# Fitting a nanobody to a Marinomonas HMA domain-containing protein

The surface this nanobody covers is formed mainly by two helical stretches of its target, an HMA domain-containing protein from Marinomonas. Small and medium nonpolar side chains make up much of the patch, with polar and charged groups among them and in the adjoining loops.

Target sequence: MNLAFCHTVRLKFKQISSVDESLVMACLGQLEYVDRIHFESKKSIISFRYDASQLELDIVIDVLDALGIRLYRDSYWWRCKLAFVYYLERNIRSNARHVPHCCGKPPNGLRR

Starting nanobody: EVQLVESGGGLVQAGGSLRLSCVASGIILGNGLQAWYRQPPGNERDWVATIFATMTRAADSVKGRFTVSRDNAKNTLYLQMNSLEPEDTATYYCWDERARIWGQGTLVTVSS

Backbone model:
């Protein structure tokens, strides 16, 4: 896990207070590039750190959705926060691809 | 080729029972995370039940009536549906976390 490309997210979910935390920790724990998972059950918030160069947020969201934990989108504030998290992820991934300048392209004269 | 094929759907009267199957090919279900979802006519896809290793979780709307299980010898995921209600009418899909794929779905219609 490359800390230079990690970011910590704090997202609100629906109906988290009835969730078996041990099951969620086991499922998220099988994901590489995710750590520092924390539950704020009274606020229905899950926090975690992930390496945005190696993992997409959507993968974490899909695992939680398969456990019946749906992302909270009912308020404008939380939708804006989610959009900002995706914006940061996209920027981190873009920065990861700029080292070195040949990343993402074959060198000149290499086979196609 | 990785495929999930659902079967076992059909027409059943309220109070009846049905057992859905999801046969996997090209991937081993193992102790991984698999889930059942359903899409009622004209509505969005909803989570139904999930199995991970030997642990299971079901949506509150189906808890006590639906049971998810897996037979690794047959590489098959099952959904046992009891005490069916008209509100359970939907197309049922299985999902595998590692492959991140859906089956084609099997229609369940519960008549009153």

Residues are numbered sequentially along each chain, not by an antibody scheme. Every structure and binding effect described here is computed, not measured.

One target helix offers L23, A26, C27 and Q30, which meet the binder's CDR1 and CDR2 loops. The other offers I59, D62, V63, D65, A66 and L67, which meet CDR2, CDR3 and the framework. Each step mutates the running best and is compared with it.

## Step 1: L33Y

With L33Y in CDR1, the nanobody is predicted to bind far worse. The leucine rests against target C27, whereas the tyrosine variant cannot be placed reliably on the target. The larger, more polar ring may not fit here, though without a trustworthy structure that is only an inference. The starting design remains the running best.

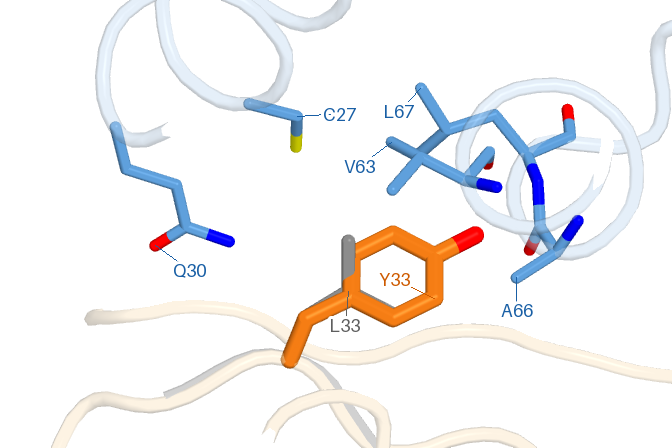
L33Y overlaid on the earlier pose near target C27, V63 and A66, with the old side chain gray, the new one orange and target residues blue. In every panel, a dashed line is a polar contact in that particular model; the text goes by what most predictions agree on, which may be fewer bonds.

## Step 2: L33I and F52L

Pairing L33I with F52L in CDR2 makes predicted binding far worse, and both are dropped. Binder F52 lies across target L23, A26, C27 and Q30, sharing C27 with L33. The variant has no dependable binding position. Both replacements are still hydrophobic, which suggests that shape matters, but either could be responsible.

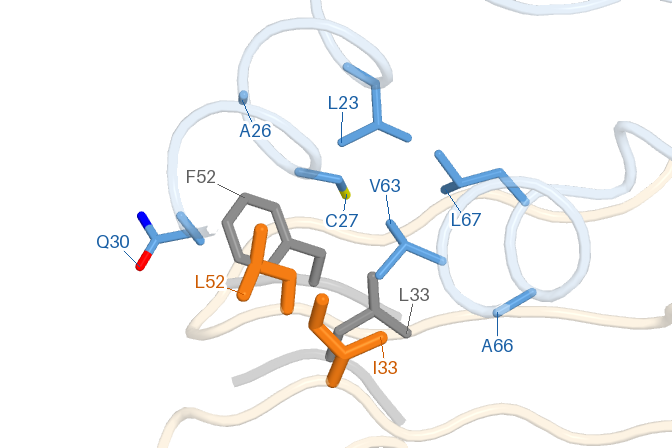
L33I and F52L beside target L23, A26, C27, Q30 and V63.

## Step 3: L33A and M55E

The variant carrying L33A and M55E is predicted to bind far worse, so the running best stands. Its placement is too uncertain to read contacts from. Alanine removes most of the side chain that meets target C27, while glutamate puts a charge where the CDR2 methionine touches target L23. Either could spoil a nonpolar contact.

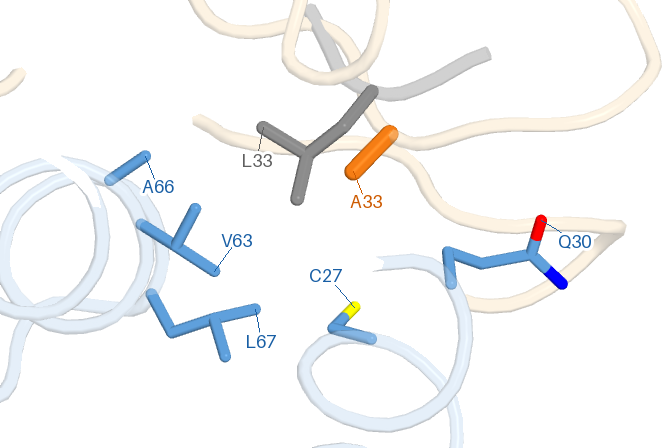
L33A with target C27, Q30, V63, A66 and L67.

## Step 4: I28T and Q34N

Two CDR1 mutations, I28T and Q34N, give a design predicted to bind better. Neither position keeps a steady contact with the target before or after, so the contacts do not explain the gain. An effect on loop shape is possible, from either mutation or both. The pair joins the running best.

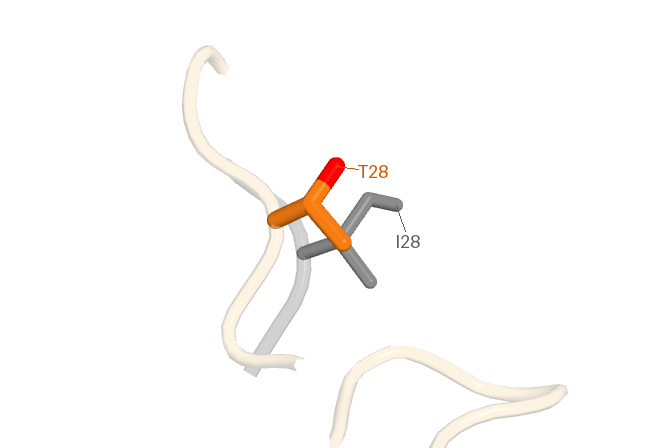
I28T, with no target residue near enough to be drawn.

## Step 5: T50F and F52T

After T50F and F52T in CDR2, predicted binding is far worse, and neither is kept. Binder T50 touches target A66 and hydrogen-bonds to its backbone, while F52 covers target A26, C27 and Q30. No convincing complex emerges for the variant. Moving the ring to position 50 removes a hydrogen-bonding hydroxyl, and may crowd one site while uncovering the other.

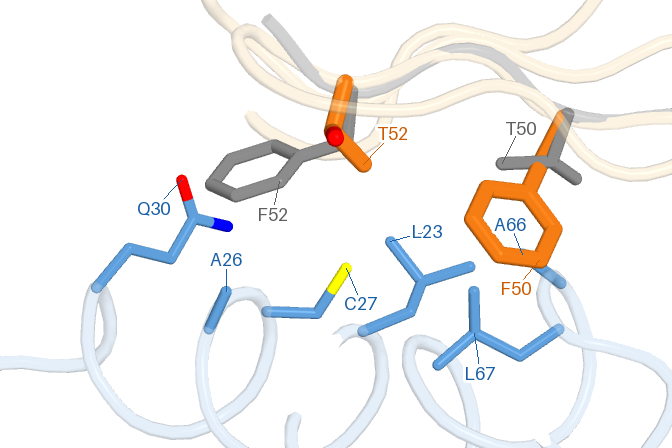
T50F and F52T overlaid on the earlier pose, near target A26, C27, Q30 and A66.

## Step 6: F52W and R100K

F52W together with R100K in CDR3 is predicted to bind far worse and is set aside. Binder R100 lies against target I59 and forms a salt bridge with D62, but the variant's contacts cannot be established. Although both swaps preserve chemical class, tryptophan is bulkier than phenylalanine, and lysine lacks arginine's broad, flat charged group. Either difference might matter.

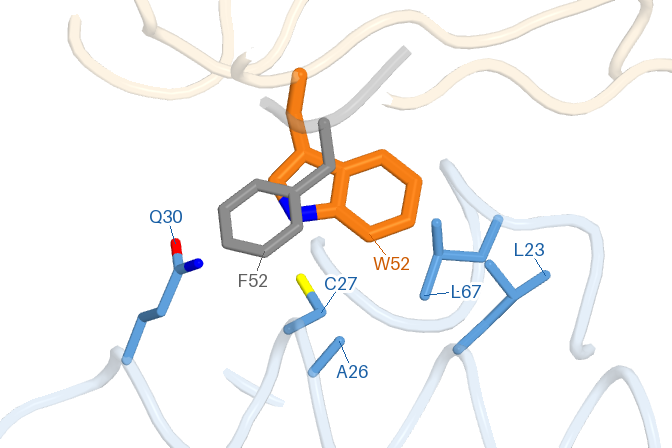
F52W among target L23, A26, C27, Q30 and L67.

## Step 7: R57N and R98K

With R57N in CDR2 and R98K in CDR3, the nanobody is predicted to bind better. Binder R57 hydrogen-bonds to the backbone of target S18 and leans on V19 and L23, whereas the asparagine only grazes target L23 and L67. Position 98 has no lasting contact in either form.

Elsewhere, binder L33 gains a contact with target V63. Perhaps the nanobody settles a little differently against the helices, although neither mutation can be credited alone. Both are carried forward.

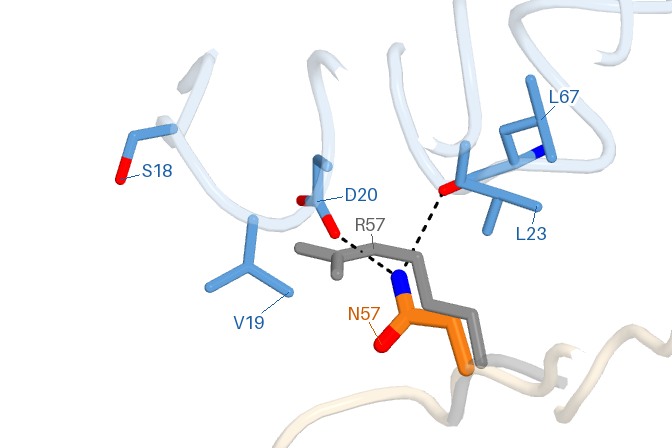
R57N near target S18, V19, L23 and L67.

## Step 8: T50I and E97V

Combining T50I with E97V in CDR3 leaves predicted binding far worse, and the running best is unchanged. Binder T50 hydrogen-bonds to the backbone of target A66, and binder E97 hydrogen-bonds to target Q30 while touching V63. The variant finds no reliable placement. Neither nonpolar side chain could make those bonds, which is a plausible cause, but the two effects cannot be separated.

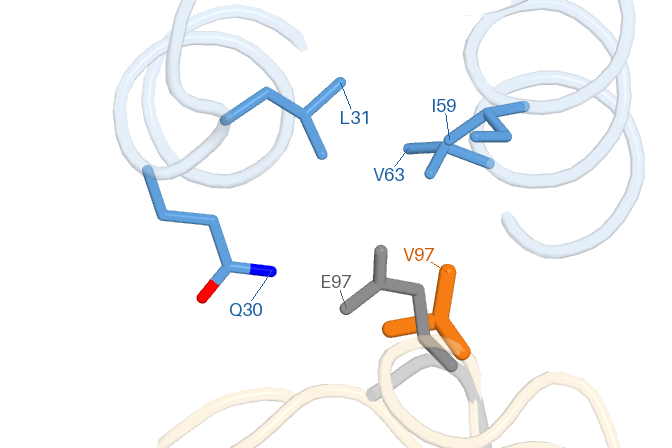
E97V overlaid on the earlier pose, with target Q30, L31, I59 and V63.

## Step 9: A58Y

The CDR2 mutation A58Y leaves predicted binding about the same. Neither alanine nor tyrosine makes steady contact with the target, which probably explains why so much added bulk matters so little. The running best keeps its alanine.

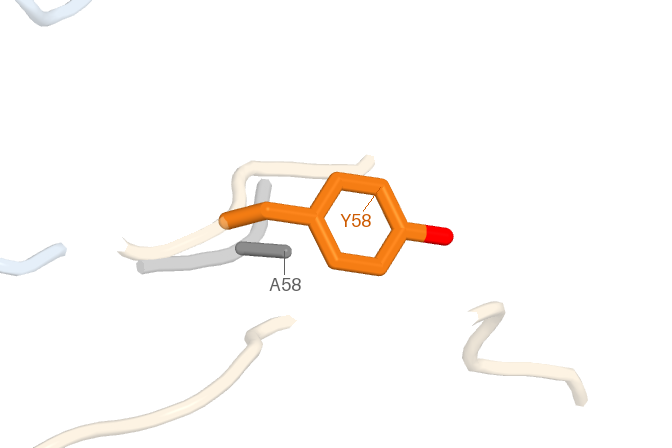
A58Y, with no target residue close enough to appear.

## Step 10: M55V and E97T

A design with M55V and E97T is predicted to bind about as well as the running best, and is not adopted. Valine preserves the contact with target L23. Threonine still touches target V63 but gives up the hydrogen bond to Q30.

Binder L33 and A35 gain contact with target A66 as W95 loses it, and binder Y37 adds a hydrogen bond to the backbone of target D65. These shifts may cancel out. The bond to Q30 appears dispensable, at least in this combination.

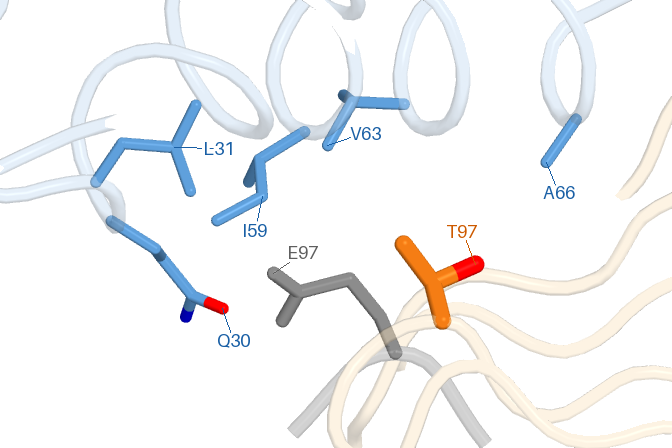
E97T beside target Q30, L31, I59, V63 and A66.

## Step 11: E97Q

E97Q on its own is predicted to bind better and becomes the running best. Like glutamate, glutamine hydrogen-bonds to target Q30 and rests on V63. Binder R100 also gains a salt bridge with target E56.

The mutation keeps the side chain's reach while removing its negative charge. That probably suits a target surface carrying the acidic E56, D58, D62 and D65. Neutrality alone is no guarantee, since the pairs containing valine or threonine here bring no predicted gain.

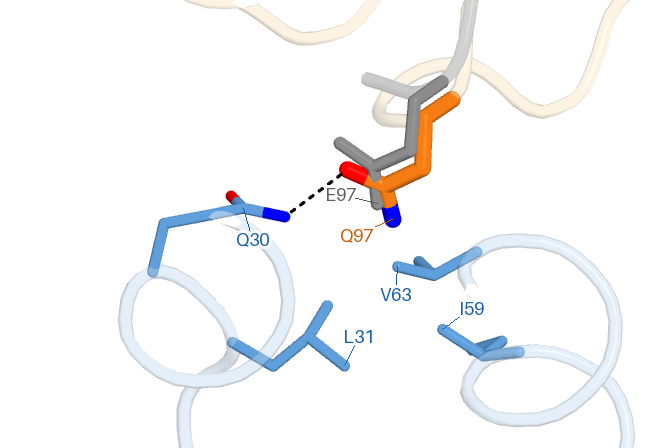
E97Q with target Q30, L31, I59 and V63.

## Step 12: F52V

The single mutation F52V makes predicted binding far worse, so phenylalanine stays. Its ring spans target A26, C27 and Q30, while valine reaches only C27. Binder Q97 also loses its hydrogen bond to target Q30. Here position 52 is isolated, and the result suggests that a small hydrophobic side chain cannot replace the ring's broad coverage of the helix.

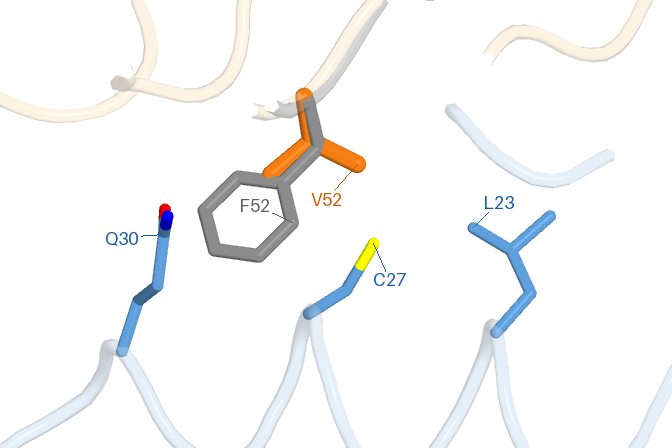
F52V near target L23, C27 and Q30, with the old binder overlaid on the new pose.

## Step 13: A35K and R100L

With A35K in CDR1 and R100L, the nanobody is predicted to bind far worse, and both are discarded. Binder A35 only brushes target A66, while R100 pairs with target E56 and lies along I59. How the variant would sit is unclear. Lysine may be too large and charged for the space beside A66, and leucine cannot form the salt bridge.

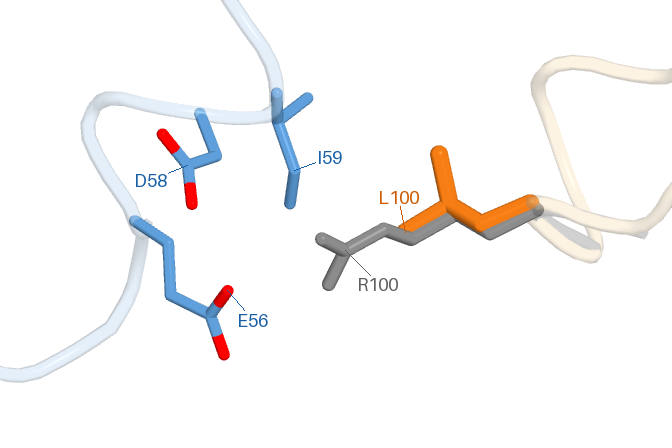
R100L overlaid on the earlier pose, near target E56, D58 and I59.

## Step 14: F52L and W95N

When F52L is combined with W95N in CDR3, predicted binding is far worse, and the running best holds. Binder W95 normally covers target D62 and A66, so the pair removes an aromatic ring from each helix. No credible arrangement is found for the variant. Reduced packing is a likely cause, though each mutation's share is unknown.

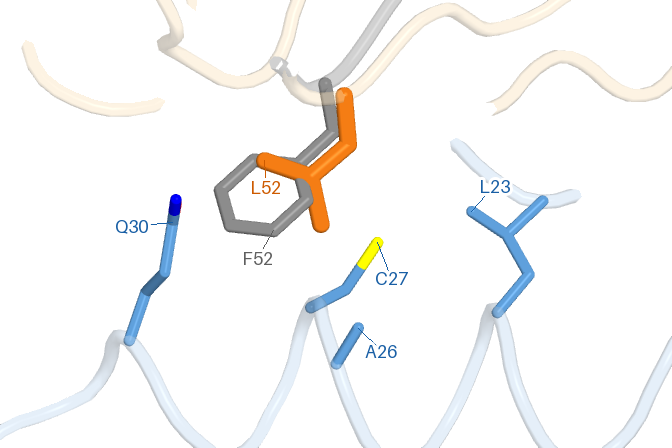
F52L facing target L23, A26, C27 and Q30.

## Step 15: W95K

The W95K variant is predicted to bind worse and is not kept. Lysine trades the ring's packing against target D62 and A66 for a salt bridge with D62. Binder Y37 gains a hydrogen bond to the backbone of target D65, binder F52 reaches target L23, and binder Q97 switches its hydrogen bond from target Q30 to D62.

Meanwhile, binder L33 loses target V63, and binder R100 loses its bridge to target E56. The new interactions apparently do not repay the lost ones, even though a positive charge looks attractive beside this acidic helix.

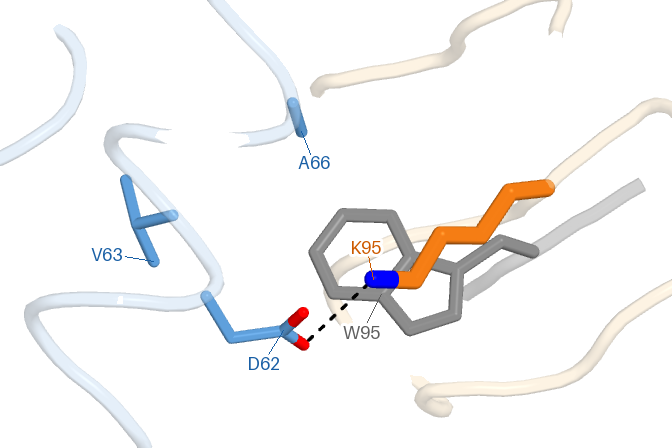
W95K beside target D62, V63 and A66.

## Step 16: L33F and F52P

L33F and F52P together are predicted to bind far worse, and neither is retained. Binder L33 bridges the helices through target C27 and V63, but the variant yields no trustworthy complex. Phenylalanine may overfill that space, while proline removes the aromatic ring at 52 and could distort the CDR2 backbone.

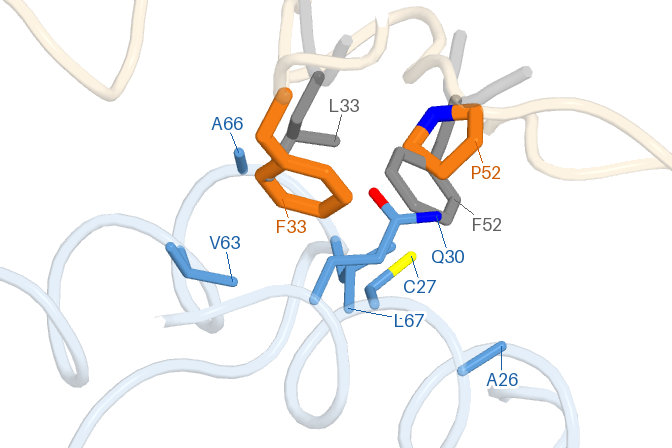
L33F and F52P with target A26, C27, Q30, V63 and A66.

## The resulting design

The overall best is the design from step 11, carrying I28T, Q34N, R57N, E97Q and R98K. It is predicted to bind far better than the start, and its interface is modelled with confidence.

Final nanobody: EVQLVESGGGLVQAGGSLRLSCVASGITLGNGLNAWYRQPPGNERDWVATIFATMTNAADSVKGRFTVSRDNAKNTLYLQMNSLEPEDTATYYCWDQKARIWGQGTLVTVSS

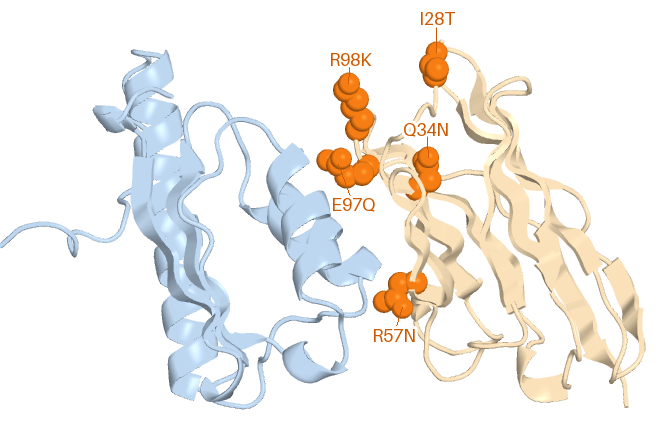
The whole final complex, with the target pale blue, the binder pale orange and side chains that differ from the start as orange spheres.

## What this target wants from a binder

The predictions favor closely fitted hydrophobic side chains across both helices: leucine at binder position 33 between target C27 and V63, phenylalanine at 52 over A26, C27 and Q30, and tryptophan at 95 against D62 and A66. Each has support from a mutation made alone.

Polar contacts accompany this packing. Binder Y37, W47 and T50 hydrogen-bond to the backbone of target A66, and binder R45 and D46 engage target R70. The framework positions among these are untested, and the case for T50, like that for R100 beside target E56 and I59, rests on paired mutations. At 97, the predictions prefer neutral glutamine to glutamate. At 55, either methionine or valine can meet target L23, and the gains involving 28, 34, 57 and 98 suggest that peripheral positions also deserve attention.

The predictions argue against a bulky ring at 33, a small side chain at 52, and trading the tryptophan at 95 for a salt bridge. With less certainty, they also discourage adding charge at 35 or 55 and putting nonpolar side chains at 50 or 100.